# Nanobody substitutions against a DUF4258 domain-containing protein

The target is a DUF4258 domain-containing protein from Clostridia.

Target sequence: MKLRFTAHAEKQLIERKLDKKLVGETVCNPERIIPQGQDVLIYQKVYKETGKEYLLRVAVKLSGDSHVVLTAYKTSKIKKYGGDKS

Starting nanobody, numbered sequentially along the chain: QVQLQESGGGLVQPGGSLRLSCAASGSTSTINPMGWYRQAPGKQRELVAAIAKGGRTFYADSVKGRFTISRDNAKNTVYLQMNSLKPEDTAVYYCTAIDKTDLTFYWGQGTQVTVSS

Modelled complex:
Amino acid sequence: MKLRFTAHAEKQLIERKLDKKLVGETVCNPERIIPQGQDVLIYQKVYKETGKEYLLRVAVKLSGDSHVVLTAYKTSKIKKYGGDKS
Amino acid sequence: QVQLQESGGGLVQPGGSLRLSCAASGSTSTINPMGWYRQAPGKQRELVAAIAKGGRTFYADSVKGRFTISRDNAKNTVYLQMNSLKPEDTAVYYCTAIDKTDLTFYWGQGTQVTVSS
Repeated sequence: MKLRFTAHAEKQLIERKLDKKLVGETVCNPERIIPQGQDVLIYQKVYKETGKEYLLRVAVKLSGDSHVVLTAYKTSKIKKYGGDKS
Repeated sequence: QVQLQESGGGLVQPGGSLRLSCAASGSTSTINPMGWYRQAPGKQRELVAAIAKGGRTFYADSVKGRFTISRDNAKNTVYLQMNSLKPEDTAVYYCTAIDKTDLTFYWGQGTQVTVSS
């Protein structure tokens, strides 16, 4: 089953100028996976752009055997979400 | 194509231990990460543990300190050492893997773990 995106998530990626390739990289090579509620996992990884760090957070719902991206966003609040120390 | 084969499930008393194995076969060179989910009757499937090829691990809070995930990259096999088992650990345990090149998720058929006196 390939990773799918909701229509809402697709719209958010365009609005937030987030590359699906970066979302895929975060899901496959996360620095943390955080359960959120019953059926949602947050995959997250720190990235650097133009000398600044940000945390990409990707919310993925497990629906039966399907993994569906609900939303993705960048945040500078890395410590708030337990950002990776490497 | 990737196939996942679980083994090691069974019946065990509370406080006991089991070791689950999951062997990946087929086109496994791009698989990362691998992990375990579990599903108890009437409940949703939940992440138990995951491990990347580099060895970074992730655990659900309910199993931290009791379960240990490990990986043998040469054998494409992931292990879940389950210690101090409790009745609430009773579930079908599913192995999972992700192919990073096309983001395909794979599931095993599951192995039953029953913790009962």

None of these binders has been made or tested, and every structure and binding effect is a computed prediction.

## Step 1: Arg56 to Ile

Does changing the binder's Arg56 to Ile strengthen its hold on the target?

Result: No, predicted binding gets far weaker, and the starting sequence remains the working design. Arg56, in the CDR2 loop, rests against the target's Glu31. With Ile there, the complex cannot be modelled with confidence, so there are no new contacts to compare. A long, positively charged side chain plausibly suits this acidic neighbor better than a short hydrophobic one.

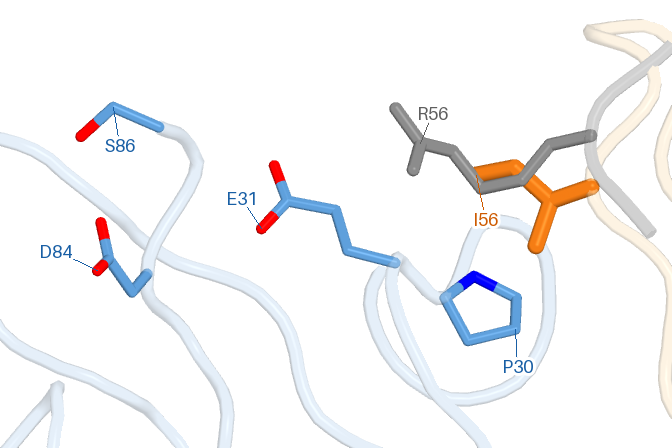
Arg56 to Ile, with the old side chain in gray, the new one in orange and the target's Pro30, Glu31, Asp84 and Ser86 in blue. Dashes in these pictures mark polar contacts in a single prediction; the text counts only contacts that most of the models share.

## Step 2: Ala52 to Thr

What's the binding verdict on Ala52 to Thr in the binder's CDR2?

Result: Favorable, with stronger predicted binding, so Thr52 enters the working design. Ala52 makes no consistent contact, whereas Thr just reaches the target's loop residues Asn29 and Pro30. Meanwhile, the binder's Asn32 loses its hydrogen bond to Asn29. The slightly larger side chain may fill a little empty space, though such light contacts explain the gain only in part.

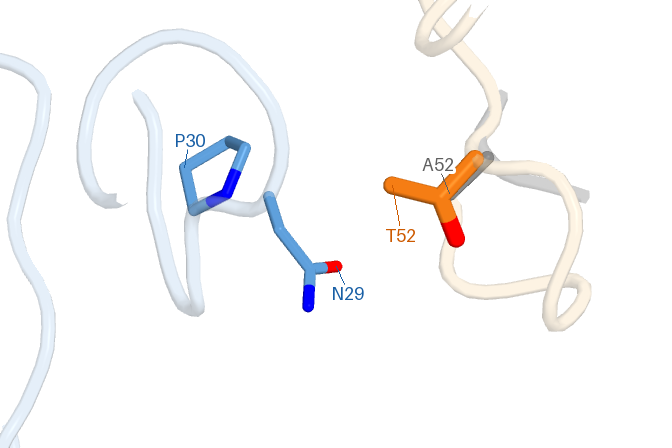
Ala52 to Thr, shown with the target's Asn29 and Pro30.

## Step 3: Phe105 to Thr

What is the expected binding outcome of Phe105 to Thr in the binder's CDR3?

Result: Probably diminished binding, so Phe105 stays. Phe packs against the target's Leu3 and His67, and its backbone hydrogen-bonds to the backbone of Met1. Thr keeps that bond and the His67 packing, and adds a hydrogen bond to His67, but no longer reaches Leu3. In this design, the new polar contact apparently does not make up for removing the ring.

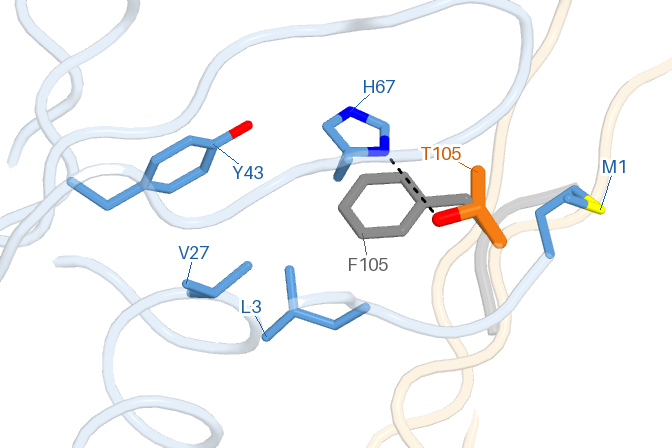
Phe105 to Thr, shown with the target's Met1, Leu3, Val27, Tyr43 and His67.

## Step 4: Asn32 to Ala

How does Asn32 to Ala in the binder's CDR1 change binding?

Result: It boosts predicted binding greatly, and Ala32 joins Thr52 in the working design. Asn32 by now only grazes the target's Cys28 and Asn29, and Ala grazes Cys28 alone. No new contact accounts for so large a gain. One possibility is that an amide without good hydrogen-bond partners is costly to keep at the interface, while a methyl group fits easily.

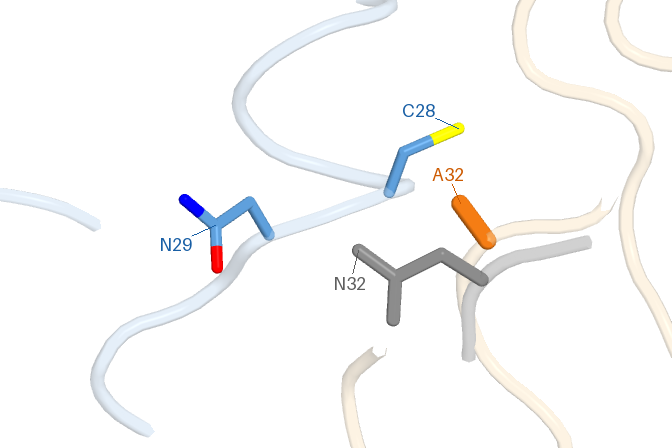
Asn32 to Ala, shown with the target's Cys28 and Asn29.

## Step 5: Phe58 to His

Does Phe58 to His in the binder's CDR2 affect how it binds the target?

Result: It doesn't appear to in the prediction, and Phe58 stays. In the working design, Phe lies against the target's Ile33. His spreads along the target from Pro30 through Ile33 and hydrogen-bonds to the Pro30 backbone, while the binder's Lys100 loses its contact with Cys28. Touching more residues here brings no net benefit.

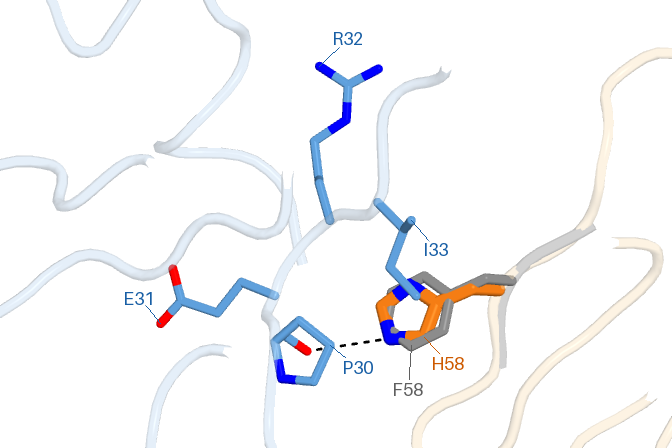
Phe58 to His, shown with the target's Pro30, Glu31, Arg32 and Ile33.

## Step 6: Phe58 to Asn

Does replacing the binder's Phe58 with Asn tighten its grip on the target?

Result: No, predicted binding stays roughly where it was, and the substitution is not kept. Where Phe touches the target's Ile33, Asn packs on Arg32 and Ile33 and hydrogen-bonds to the Ile33 backbone. The binder also gains contacts from Tyr37 to the target's Leu41 and from Thr52 to Asn29. This strand seems to offer both surface for a ring and backbone partners for a polar group.

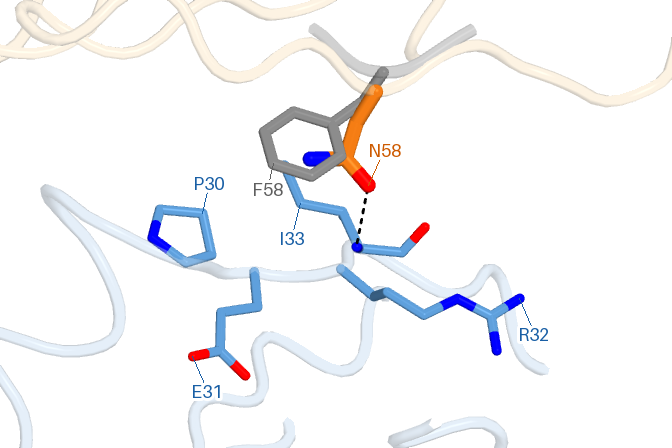
Phe58 to Asn, shown with the target's Pro30, Glu31, Arg32 and Ile33.

## Step 7: Phe105 to Gln

What's the binding verdict on changing the binder's Phe105 to Gln?

Result: Unfavorable, with weaker predicted binding, so Phe105 remains. Like Thr, Gln keeps the backbone bond to the target's Met1, packs on and hydrogen-bonds to His67, and gives up Leu3. Two framework contacts also disappear, from the binder's Leu47 to the target's Ile33 and from Trp107 to His67. A flexible polar side chain may support the surrounding packing less well than a ring.

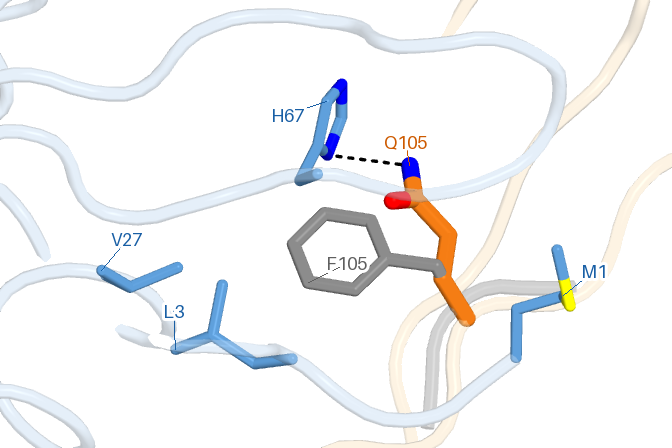
Phe105 to Gln, shown with the target's Met1, Leu3, Val27 and His67.

## Step 8: Thr52 to Asn

What is the expected binding outcome of changing the binder's Thr52 to Asn?

Result: Probably diminished binding, and the working design keeps Thr52. Thr lightly touches the target's Cys28, Asn29 and Pro30, and Asn exchanges those contacts for a hydrogen bond to Asn29. An amide must shed water to form such a bond, so it may gain little. Thr's compact, branched shape perhaps fits this loop better.

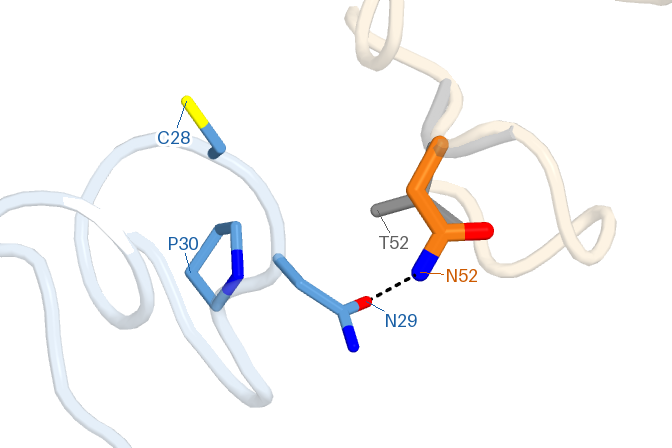
Thr52 to Asn, shown with the target's Cys28, Asn29 and Pro30.

## Step 9: Phe105 to Trp

Briefly, how does changing the binder's Phe105 to Trp alter binding?

Result: It leaves predicted binding as is, and Phe105 stays. Trp preserves the backbone bond to the target's Met1 and the packing on His67. It loses Leu3, and the binder's Leu47 loses the target's Ile33. Gln gives up these contacts too, so their loss alone cannot explain its setback. A broad aromatic face against His67 may compensate.

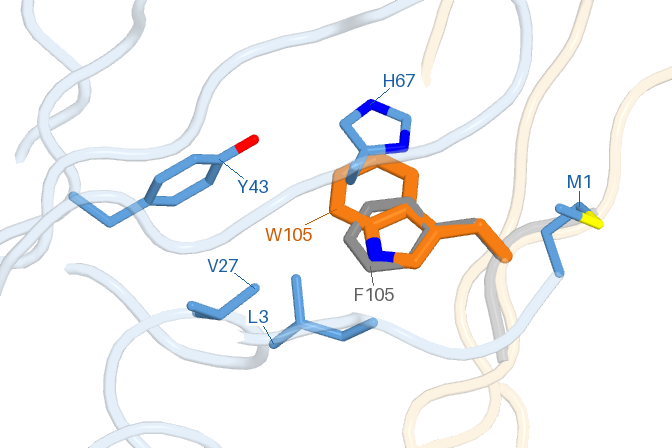
Phe105 to Trp, shown with the target's Met1, Leu3, Val27, Tyr43 and His67.

## Step 10: Pro33 to Leu

Does Pro33 to Leu in the binder's CDR1 affect binding to the target?

Result: It seems to, as predicted binding improves, and Leu33 joins Ala32 and Thr52 in the working design. Pro packs only on the target's Cys28. Leu keeps that contact, reaches Pro30 and forms a backbone-to-backbone hydrogen bond with Cys28, while the binder's Ala32 settles against Cys28 too. Replacing proline frees a backbone NH and allows a longer side chain. The added reach over this largely nonpolar patch plausibly helps.

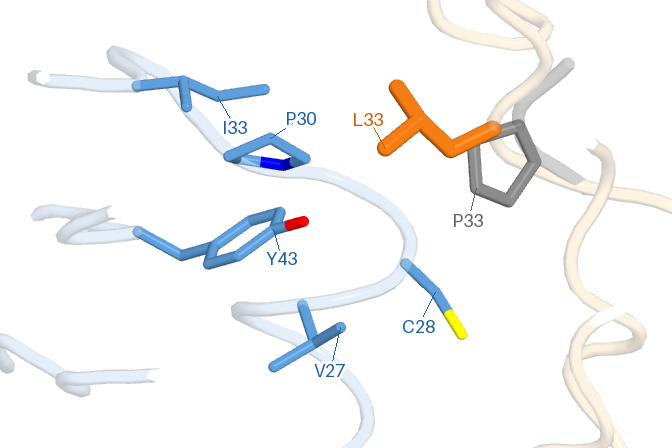
Pro33 to Leu, shown with the target's Val27, Cys28, Pro30, Ile33 and Tyr43.

## Step 11: Phe58 to Asn

With Leu33 in place, does changing the binder's Phe58 to Asn strengthen its hold?

Result: No, predicted binding is about level, and Phe58 is retained. Phe now covers the target's Pro30 through Ile33. Asn packs only on Arg32 and Ile33 but hydrogen-bonds to the backbones of Glu31 and Ile33, and the binder's Thr52 gains contact with Asn29. Packing and hydrogen bonding seem to be an even trade along this strand.

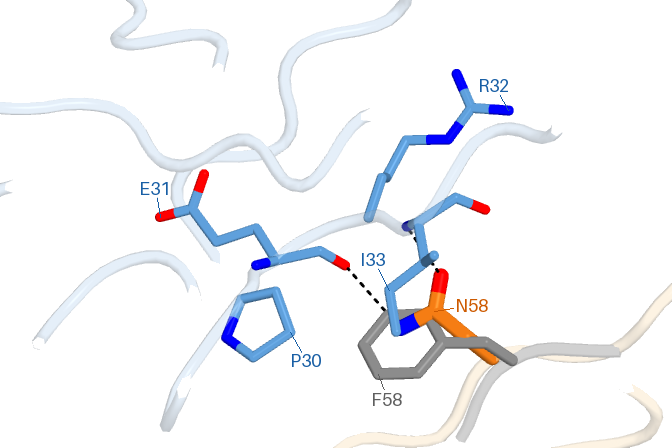
Phe58 to Asn, shown with the target's Pro30, Glu31, Arg32 and Ile33.

## Step 12: Phe105 to Trp

What's the binding verdict on Phe105 to Trp now that the binder carries Leu33?

Result: Indifferent, with no real predicted change, so Phe105 stays. Phe now touches the target's Val27 as well as Leu3 and His67. Trp holds on to Val27, His67 and the Met1 backbone bond but misses Leu3. The larger ring appears to be accommodated without adding anything useful.

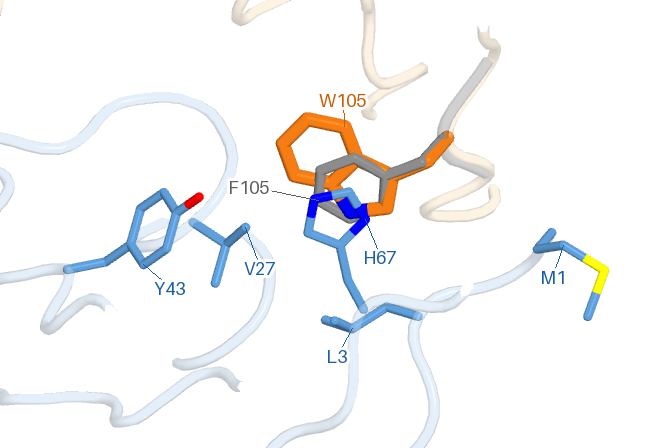
Phe105 to Trp, shown with the target's Met1, Leu3, Val27, Tyr43 and His67.

## Step 13: Leu33 to Lys

What is the expected binding outcome of changing the binder's Leu33 to Lys?

Result: Probably unchanged binding, and Leu33 remains. Lys packs on the target's Cys28 and Pro30, as Leu does, and extends to Tyr43. The backbone bond to Cys28 is lost, as is the contact between the binder's Lys100 and Cys28. The hydrocarbon stem of Lys can probably stand in for Leu, which suggests that the backbone bond is dispensable when this patch is covered.

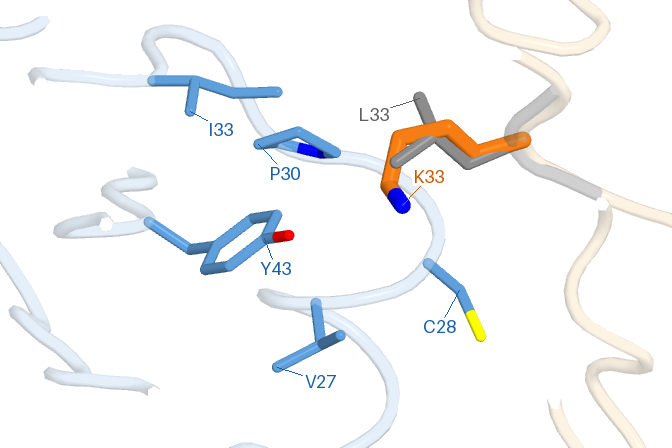
Leu33 to Lys, shown with the target's Val27, Cys28, Pro30, Ile33 and Tyr43.

## Step 14: Asp102 to Glu

In short, how does Asp102 to Glu in the binder's CDR3 change binding?

Result: It leaves predicted binding where it is, so Asp102 stays. Both side chains only brush the target's Lys2. Although Glu carries its negative charge farther out, no salt bridge forms, perhaps because this spot lies at the watery edge of the interface.

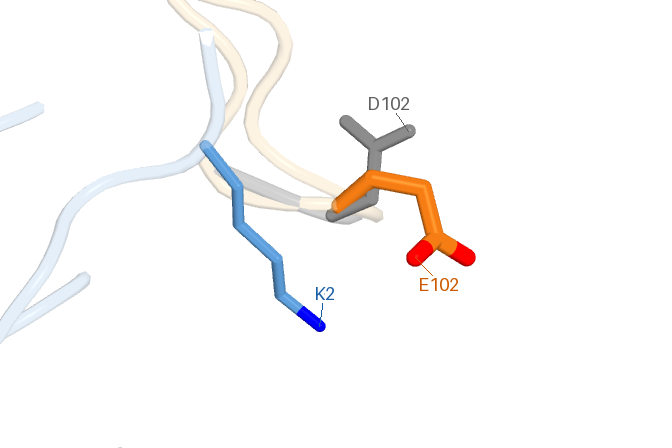
Asp102 to Glu, shown with the target's Lys2.

## Step 15: Asp102 to Ile

Does changing the binder's Asp102 to Ile affect how it binds?

Result: It doesn't appear to in the prediction, and the working design keeps Asp102. Ile, like Asp, makes only glancing contact with the target's Lys2, and the binder's Leu103 stops packing on Leu3. Since the negative charge can go without an evident cost, attraction to Lys2 probably contributes little.

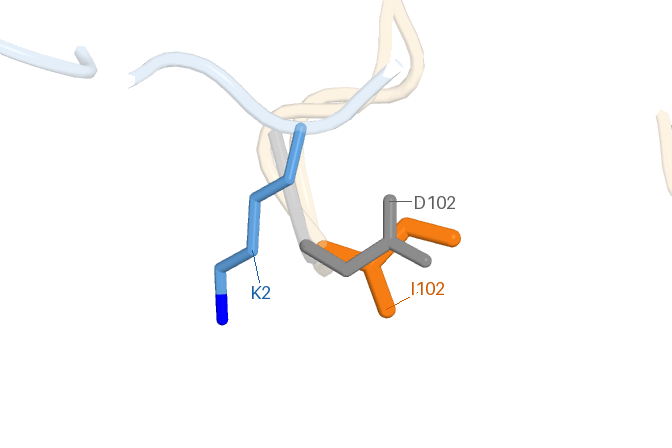
Asp102 to Ile, shown with the target's Lys2.

## Step 16: Phe105 to Tyr

Does replacing the binder's Phe105 with Tyr strengthen its hold on the target?

Result: No, predicted binding stays much the same, and Phe105 is kept. Tyr retains the backbone bond to the target's Met1 and the packing on Leu3 and His67, but loses Val27. Its hydroxyl finds no hydrogen-bond partner on the target, so it seems to act as just another aromatic ring.

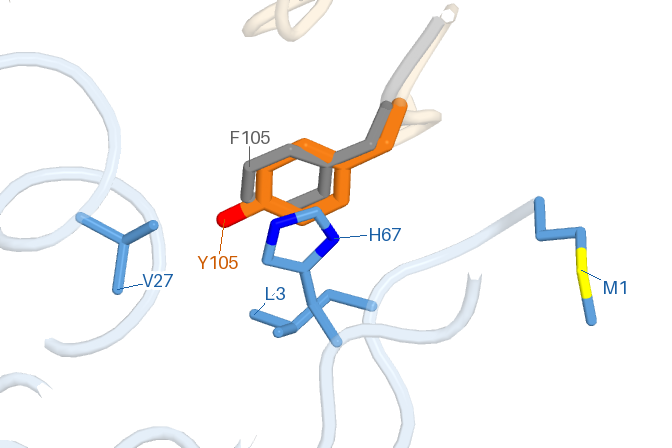
Phe105 to Tyr, shown with the target's Met1, Leu3, Val27 and His67.

## Step 17: Phe105 to Thr

What's the binding verdict on Phe105 to Thr in a binder that now has Ala32 and Leu33?

Result: Indifferent, with no real predicted change, so Phe105 stays. Thr keeps the backbone bond to the target's Met1, packs on and hydrogen-bonds to His67, and loses Leu3 and Val27. The binder's Leu103 gains contact with Cys28, while Ile98 and Lys100 lose it and Trp107 loses His67. These contacts do not explain why the penalty of step 3 disappears. The altered CDR1 may make the ring less necessary.

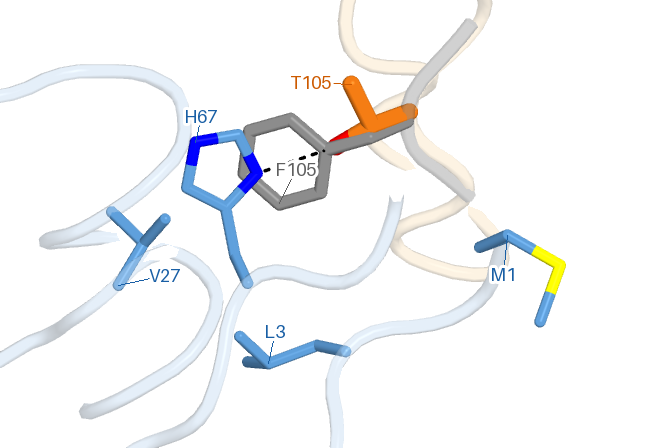
Phe105 to Thr, shown with the target's Met1, Leu3, Val27 and His67.

## The final design

The best design carries Asn32 to Ala, Pro33 to Leu and Ala52 to Thr. It is predicted to bind far better than the starting nanobody, with a confidently modelled interface.

Final sequence: QVQLQESGGGLVQPGGSLRLSCAASGSTSTIALMGWYRQAPGKQRELVAAITKGGRTFYADSVKGRFTISRDNAKNTVYLQMNSLKPEDTAVYYCTAIDKTDLTFYWGQGTQVTVSS

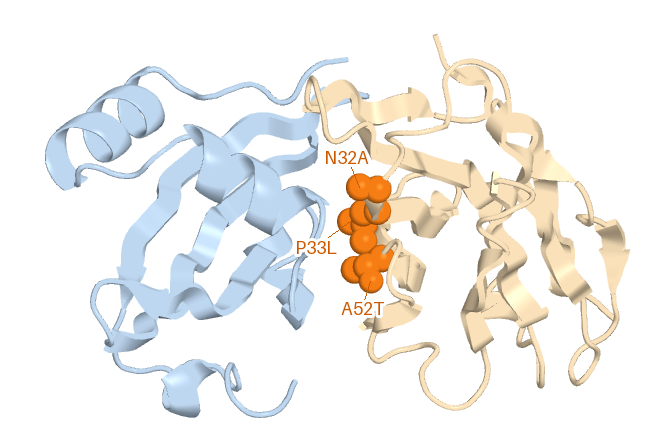
The whole final complex, with the target in pale blue, the binder in pale orange and the side chains that differ from the start as orange spheres.

## What this target wants from a binder

The predictions favor a close, mostly nonpolar fit around the target's Cys28, Asn29 and Pro30, where all the gains arise. On the binder, that means a small Ala rather than Asn at 32, a longer side chain such as Leu or Lys rather than Pro at 33, and Thr rather than Ala or Asn at 52. They also favor Arg56 beside the target's Glu31, although Ile is the only alternative tried.

At binder position 105, every variant keeps the backbone bond to the target's Met1, and an aromatic ring against His67 is the safest choice. Phe, Trp and Tyr fare alike, whereas Gln and Thr weaken predicted binding in earlier designs and Thr is tolerated in the final background. Position 58 accepts Phe, His or Asn, and position 102 accepts Asp, Glu or Ile.

The rest of the modelled interface is never varied, so its role is inferred from contacts alone. In CDR3, Ile98 and Lys100 rest on the target's Cys28, and Leu103 packs on Gly24 and Leu3 and pairs with the Leu3 backbone. In the framework, Tyr37, Arg45, Leu47 and Trp107 together cover the target's Leu41, Leu62 and His67, and Arg45 forms a salt bridge with Asp65.

The predictions argue against Ile at 56, against amides at 32 and 52, and against trading packing for a side-chain hydrogen bond, which brings no gain at 52, 58 or 105.